The target was a DUF427 domain-containing protein from Alphaproteobacteria.

Target sequence: MRKKIEAAKANGYRIDLTPHIGWARVSWRGQVIAESDQALVLNETRHNPVIYFPRADAQMSLMQRTAHRSHCSFKGDASYFSLVAGESRAENAVWSYENPISEVAGIKDHLAFYTKAMGADFGIEVEA

Starting binder sequence: MLRKLFIPYEDAQIKTEEDKLEFSDEIREILGVKVTLTDDGVLIEDLKDDEDIEFILSMMVSP

Modelled complex:
């Protein structure tokens, strides 16, 4: 696995973290679920940029860890959370790399959100 | 048994012809597999195991 990762990087595969400039906010069904001026942007070849929010800036009480998991060779193993507010649920809408590989260590203790999969009730407000 | 994987361009964020060629060349070089650029997506054949499938998905569609 490590040899394949190094070969991809030698062929121009890029993955990096940059600070998000200004405030970022995630809302779901009219409720702010994360808001930070310390968010990170993960930039990765063939991926849209992803905003990662510190867990300290998120409403963790609205999130329930699930058994769903995924693996990325360039980031590690992702754990997932569902958003829950009253009777409303967004299943597996939040992911987190809890033990990220060293190249993206900065996303440890951060959350990212599936905005496209959540429909009209979900959005990210970003200050430029 | 050798496996196949088809990834629509929409899912892989591959928009330009240069991106398509770069991706296909990279996968061929790293994994030694057959890659065909179709009108709607990338067809990858001769995959040996789940590890290679996971690696490809990591490069283009994983969170």
């Amino acid at each position: 696995m490590r040899k394949k990762i190094e070969a991809a990087k030698a062929n121009g595969y890029r993955i990096d973290l940059t600070p998000h400039i200004g405030w970022a906010r995630v809302s779901w069904r009219g409720q702010v679920i994360a808001e930070s001026d310390q968010a990170l942007v993960l930039n990765e070849t063939r991926h849209n940029p992803v905003i990662y929010f510190p867990r300290a800036d998120a409403q963790m009480s609205l999130m329930q860890r699930t058994a769903h998991r995924s693996h990325c060779s360039f980031k590690g193993d992702a754990s997932y959370f569902s958003l829950v507010a009253g009777e409303s649920r967004a299943e597996n809408a939040v992911w987190s790399y809890e033990n990220p590989i060293s190249e993206v260590a900065g996303i440890k203790d951060h959350l990212a959100f599936y905005t496209k999969a959540m429909g009209a009730d979900f959005g990210i407000e970003v200050e430029a | 048994m050798l496996r196949k994987l088809f990834i629509p361009y929409e899912d892989a964020q591959i928009k330009t012809e240069e991106d398509k060629l770069e991706f296909s060349d990279e996968i061929r070089e790293i994994l030694g597999v057959k890659v065909t650029l179709t009108d709607d997506g990338v067809l990858i054949e001769d995959l040996k195991d789940d590890e290679d499938i996971e690696f490809i998905l990591s490069m283009m569609v994983s969170p």

All structures and outcomes below were computed with a structural model and have not been verified by measurement.

## Round 1: position 23

The binder swap Phe23→Ser raised predicted affinity sharply, and the variant became the incumbent. The model had been unable to place the starting design reliably. Now Ser23, in the binder's first helix, formed a hydrogen bond with Arg46 in a target loop. A small hydroxyl side chain probably fitted beside this charged residue better than a bulky aromatic ring.

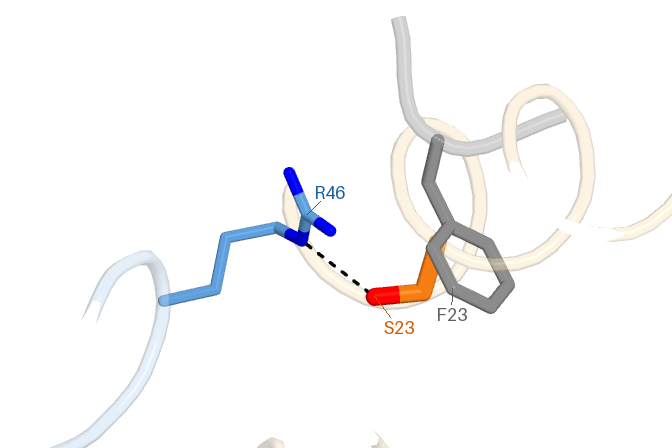
Phe23→Ser beside target Arg46, with the old side chain in gray, the new one in orange and the target in blue. Dashes in these pictures mark polar contacts in a single prediction; the text goes by what most predictions agree on, which may be fewer bonds.

## Round 2: positions 14, 55 and 58

With Ile14→Ser/Phe55→Val/Ser58→Asn, predicted affinity fell steeply, and the incumbent was retained. The variant had no dependable bound arrangement. In the incumbent's second helix, Phe55 had rested against target Met1, Lys4 and Ala8, while Ser58 had fitted against target Cys72, Ser73 and Phe74, hydrogen-bonding to the side chain and backbone of Ser73. Loop residue Ile14 had only grazed the target. Shrinking Phe55 or enlarging Ser58 could have spoiled the fit, but the effects were not separated.

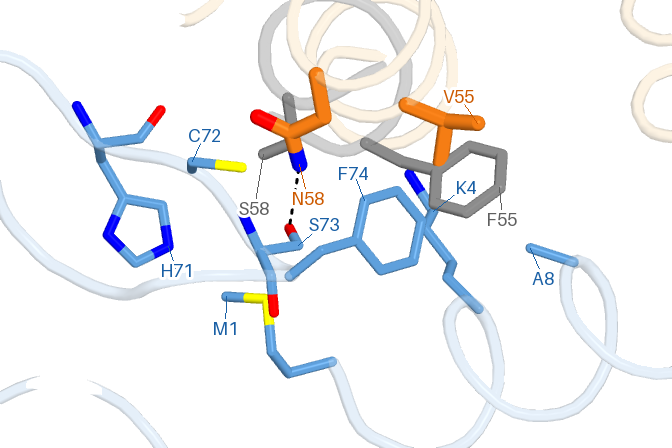
Ser58→Asn and Phe55→Val with target Met1, Lys4, Ala8 and His71 to Phe74.

## Round 3: position 26

Glu26→Gly ranked far lower and was discarded. From the first helix, Glu26 had contacted target Ala8 and formed a salt bridge with target Arg46, whereas glycine merely brushed target Asn11. Binder Asp19 and Glu54 also lost contacts, and those gained elsewhere did not compensate. Removing the side chain probably left a gap, and glycine may have loosened the helix.

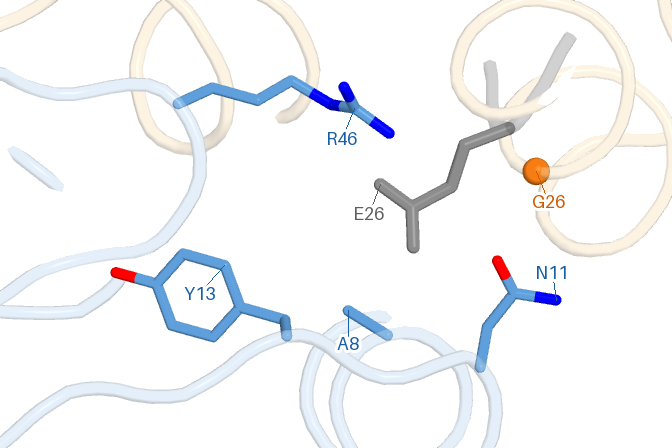
Glu26→Gly with target Ala8, Asn11, Tyr13 and Arg46.

## Round 4: positions 17, 26 and 59

Glu17→Val/Glu26→Met/Met59→Ile was predicted to bind more tightly, and all three swaps were carried forward. Met26 gave up the salt bridge but lay across target Ala8, Asn11 and Tyr13, suggesting that filling this space mattered more than charge. In the second helix, Ile59 preserved the methionine's contacts with target Tyr13 and Phe74 and its backbone hydrogen bond to target His47. Position 17 had no lasting contact in either form. Nearby, binder Glu22 reached target Arg46, and Glu29 hydrogen-bonded to target Asn11. No single swap could be credited.

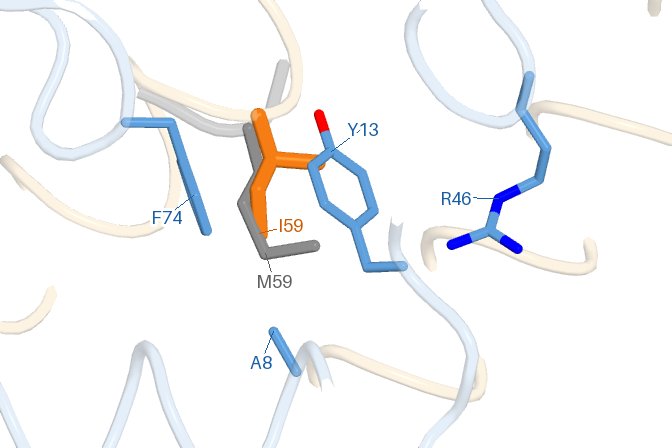
Met59→Ile with target Ala8, Tyr13, Arg46 and Phe74.

## Round 5: positions 29, 55 and 63

After Glu29→Asn/Phe55→Val/Pro63→Tyr, predicted affinity was much lower, so the swaps were dropped. The shorter Asn29 lost the hydrogen bond to target Asn11. Val55 still touched target Met1 and Lys4 but no longer reached Ala8 or Phe74. At the binder's C terminus, Tyr63 kept the proline's contacts and added a hydrogen bond to target Tyr114. Lost hydrophobic packing at position 55 was a plausible cause, although it was not isolated.

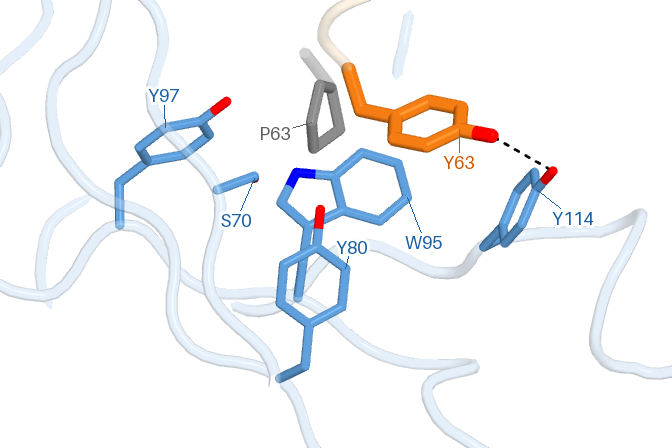
Pro63→Tyr with target Ser70, Tyr80, Trp95, Tyr97 and Tyr114.

## Round 6: position 2

Leu2→Lys left predicted affinity essentially unchanged and was not adopted. Neither side chain at this loop position near the binder's N terminus engaged the target consistently, which probably explained why the added charge was tolerated.

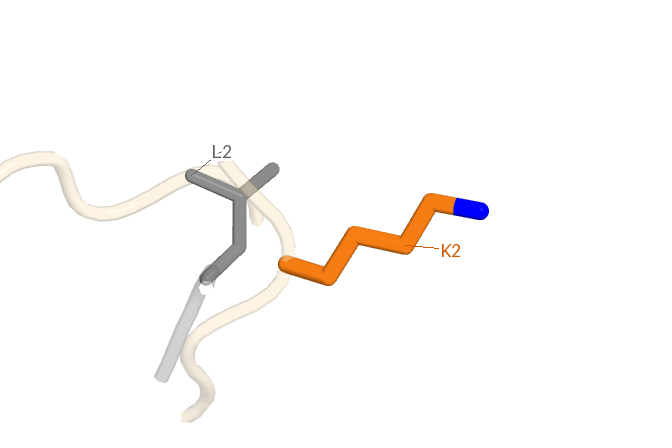
Leu2→Lys, with no target residue near enough to be shown.

## Round 7: position 30

Ile30→Glu made the design less likely to bind, by the model, and the incumbent stood. Ile30, in the first helix, had covered Lys4, Ala7 and Ala8 of the target's helix. Glutamate kept only Ala7 and hydrogen-bonded to target Asn11, while binder Met26 and Glu29 both lost their contacts with that asparagine. The alanine-lined surface apparently preferred a hydrophobic side chain to a carboxylate.

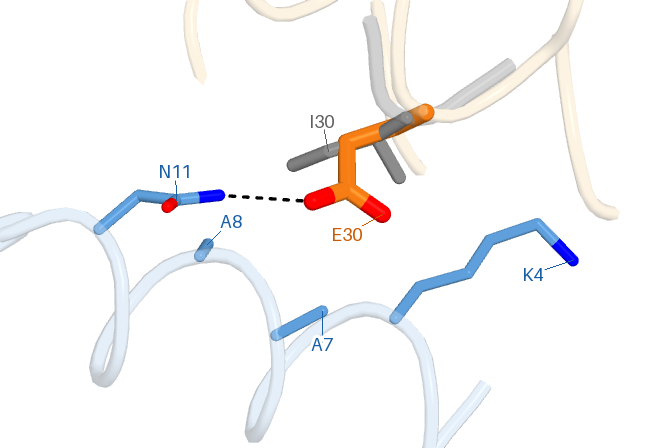
Ile30→Glu with target Lys4, Ala7, Ala8 and Asn11.

## Round 8: position 61

Val61→Glu ranked about level with the incumbent, which stayed in place. This second-helix position made no persistent target contact before or after. Elsewhere, binder Ala12 and Gln13 gained hydrogen bonds to the target, while Ser23 lost its bond to target Arg46 and Met26 and Ile30 shed some packing. These shifts may have offset one another.

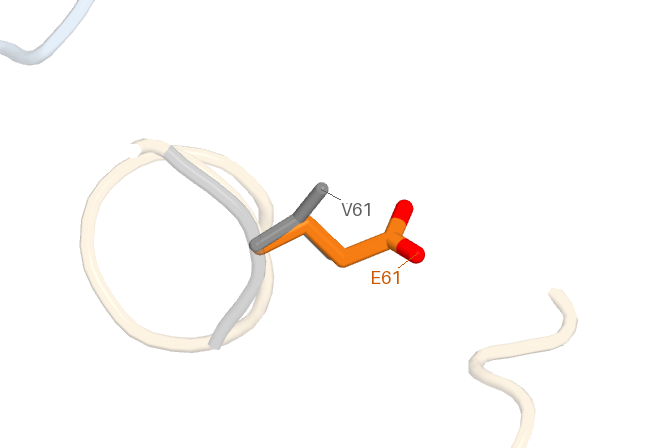
Val61→Glu, with no target residue within drawing distance.

## Round 9: positions 13, 30 and 59

Predicted affinity fell with Gln13→Asn/Ile30→Thr/Ile59→Leu, and none of the swaps was kept. Asn13, in a binder loop, turned a glancing contact with target His47 into packing and a backbone hydrogen bond. Leu59 reproduced the isoleucine's contacts. The smaller, more polar Thr30, however, touched target Lys4 without covering Ala7 or Ala8. That loss echoed round 7 and was a likely contributor, though binder Met26 and Pro63 also lost contacts.

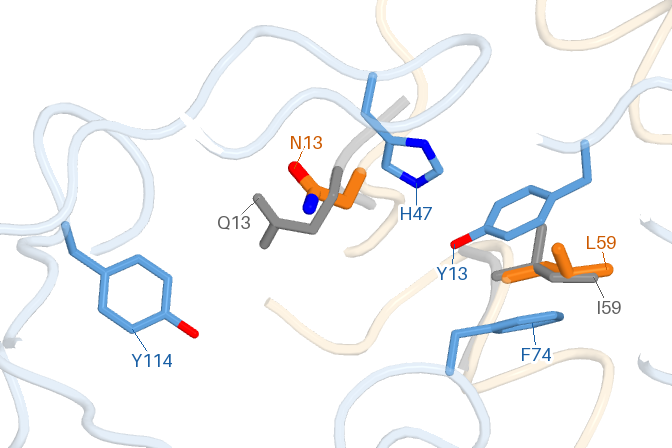
Ile59→Leu and Gln13→Asn with target Tyr13, His47, Phe74 and Tyr114.

## Round 10: position 22

Predicted affinity held roughly steady with Glu22→Asp, and the incumbent was kept. Both residues leaned against target Arg46 from the first helix. With charge and contact preserved, the shorter side chain seemed to matter little.

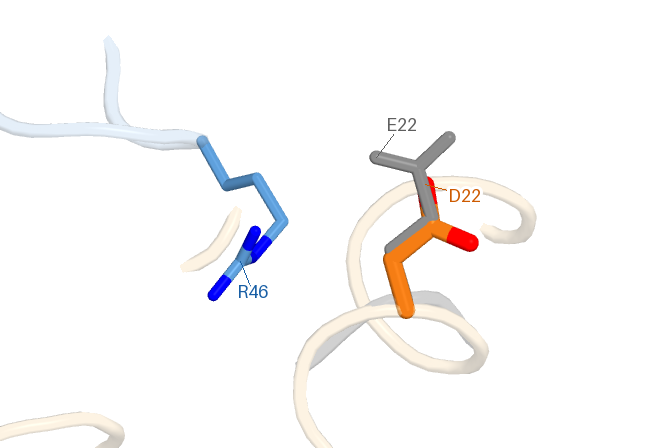
Glu22→Asp beside target Arg46.

## Round 11: position 10

Glu10→Lys ranked higher and became the new incumbent. In its binder loop, Glu10 had made a backbone hydrogen bond to target Lys116, whereas Lys10 had no regular target partner. The contacts did not explain the improvement.

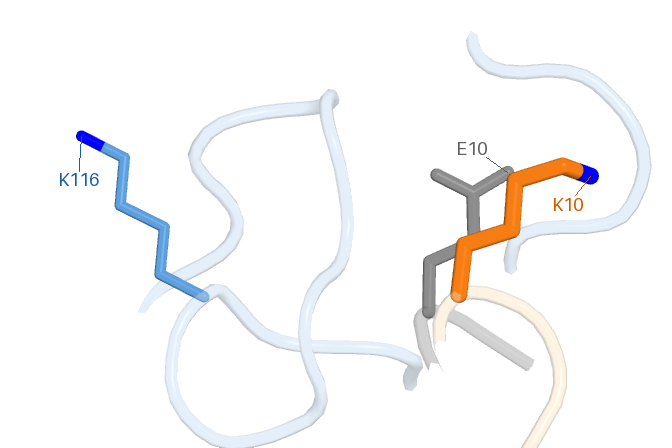
Glu10→Lys near target Lys116.

## Round 12: position 59

The Ile59→Glu variant was predicted to bind more weakly and was set aside. Glutamate formed a salt bridge with target Arg46 but abandoned the packing against target Tyr13 and Phe74 and the backbone bond to His47, which methionine, isoleucine and leucine had all maintained. Binder Ser23 also lost its bond to Arg46. The new ion pair was apparently a poor exchange for nonpolar contact with the aromatic rings.

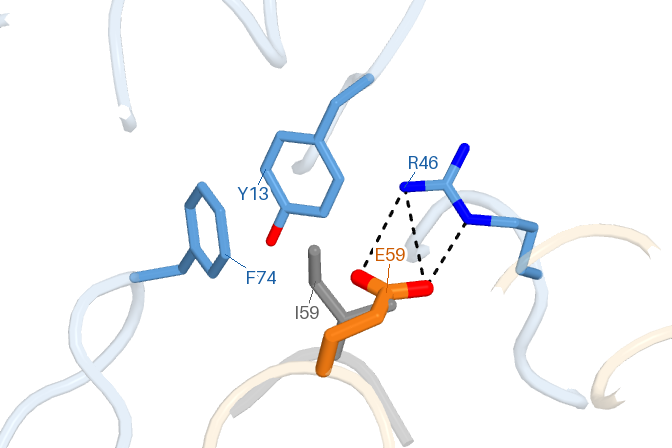
Ile59→Glu with target Tyr13, Arg46 and Phe74.

## Round 13: positions 22, 51 and 55

Glu22→Arg/Glu51→Gln/Phe55→Pro ranked much lower and was not pursued. The model could not settle on a complex, so explanations rested on the incumbent's structure. Arg22 would bring a like charge toward target Arg46. Gln51, in the second helix, could not sustain the glutamate's salt bridge to target Lys4. Pro55 removed the aromatic ring and could have distorted that helix. Any of these might have contributed.

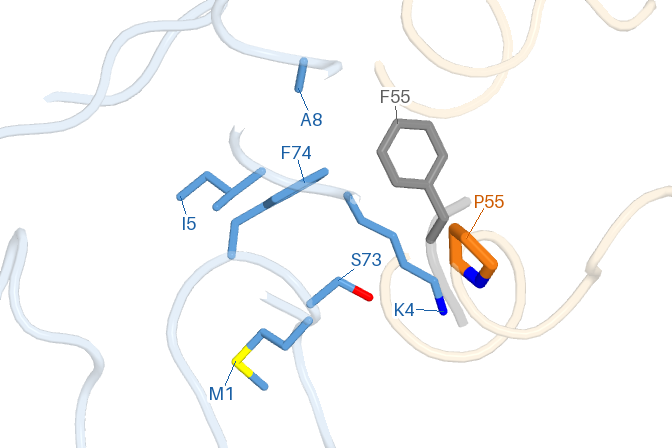
Phe55→Pro with target Met1, Lys4, Ile5, Ala8, Ser73 and Phe74.

## Round 14: position 22

Glu22→Pro lowered predicted affinity, leaving the incumbent unchanged. Proline did not maintain the contact with target Arg46, and binder Asp19 and Ser23 lost theirs too. Because aspartate had been tolerated here, the likely problem was the missing negative charge, proline's disturbance of the helix, or both.

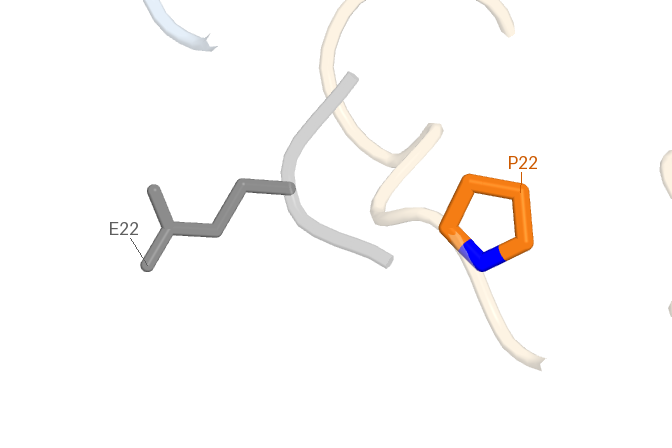
Glu22→Pro, with the old binder superimposed on the new pose and no target residue close enough to appear.

## Round 15: positions 23, 55 and 63

Ser23→Leu/Phe55→Asn/Pro63→Val was far less likely to bind, by the model, and was rejected. No reliable placement emerged. Leu23 lacked the hydroxyl that had bonded to target Arg46 and, like the original phenylalanine, was bulky and nonpolar. Asn55 put a small polar group where a ring had met target Met1, Lys4, Ala8 and Phe74. Val63 replaced a proline that had nestled against target Trp95 and Tyr114. Their individual costs remained unknown.

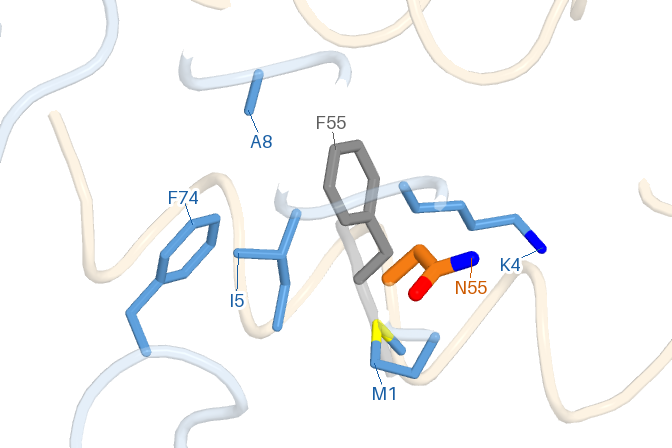
Phe55→Asn, superimposed on the earlier design's pose, with target Met1, Lys4, Ile5, Ala8 and Phe74.

## Round 16: positions 30, 55 and 62

Ile30→Asp/Phe55→Glu/Ser62→Thr brought a large fall in predicted affinity, and the incumbent remained. The bound geometry was again uncertain. Asp30 and Glu55 placed carboxylates where hydrophobic side chains had flanked target Ala8, probably an unfavorable setting for charge. Thr62 added a methyl group to a binder loop residue that had touched target Cys72 and hydrogen-bonded to the backbone of His71. Crowding there could not be excluded.

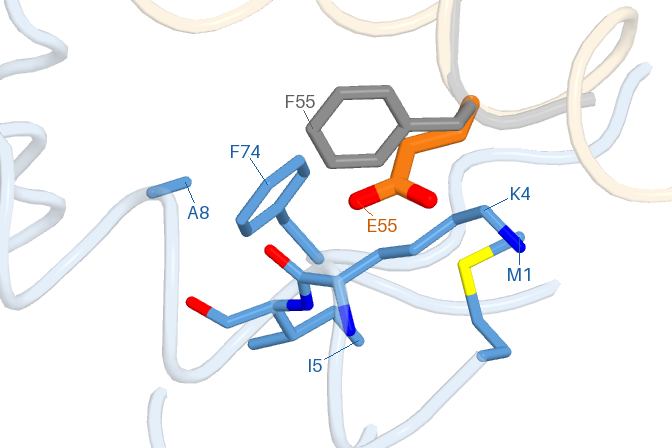
Phe55→Glu, overlaid on the earlier design's pose, with target Met1, Lys4, Ile5, Ala8 and Phe74.

## The resulting design

The best design came from round 11 and carried Glu10→Lys/Glu17→Val/Phe23→Ser/Glu26→Met/Met59→Ile. It ranked far higher than the start and had a confidently predicted interface.

Final binder sequence: MLRKLFIPYKDAQIKTVEDKLESSDMIREILGVKVTLTDDGVLIEDLKDDEDIEFILSIMVSP

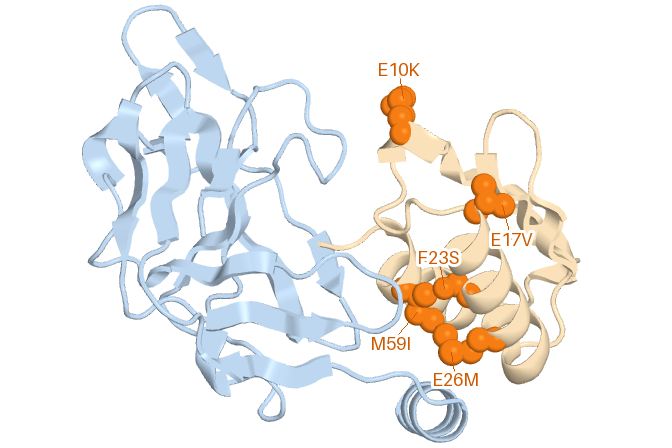
The final complex, with the target in pale blue, the binder in pale orange and side chains differing from the start as orange spheres.

## What the target favored

The predictions favored hydrophobic binder side chains at Met26, Ile30, Phe55 and Ile59, covering the target's helix from Lys4 to Asn11 and its aromatic Tyr13 and Phe74. Every variant that replaced Phe55 ranked far lower, although other swaps always accompanied it.

Beside target Arg46, the model preferred a small hydrogen-bonding serine at binder position 23 and either acidic residue at 22. Other polar contacts were present in the best design but never tested alone: binder Glu51 and Asp52 paired with target Lys4, Glu29 bonded to target Asn11, and Glu54, Ser58 and Ser62 bonded along target His71 to Ser73. Binder Pro63 lay against target Trp95 and Tyr114, with backbone bonds to Lys75 and Tyr97.

Outside the interface, binder positions 2 and 61 tolerated charge, and lysine was favored at 10 for unclear reasons. The predictions argued against glycine at 26, proline at 22, bulky nonpolar residues at 23, and smaller or charged replacements in the hydrophobic patch, even when these offered a new hydrogen bond or salt bridge.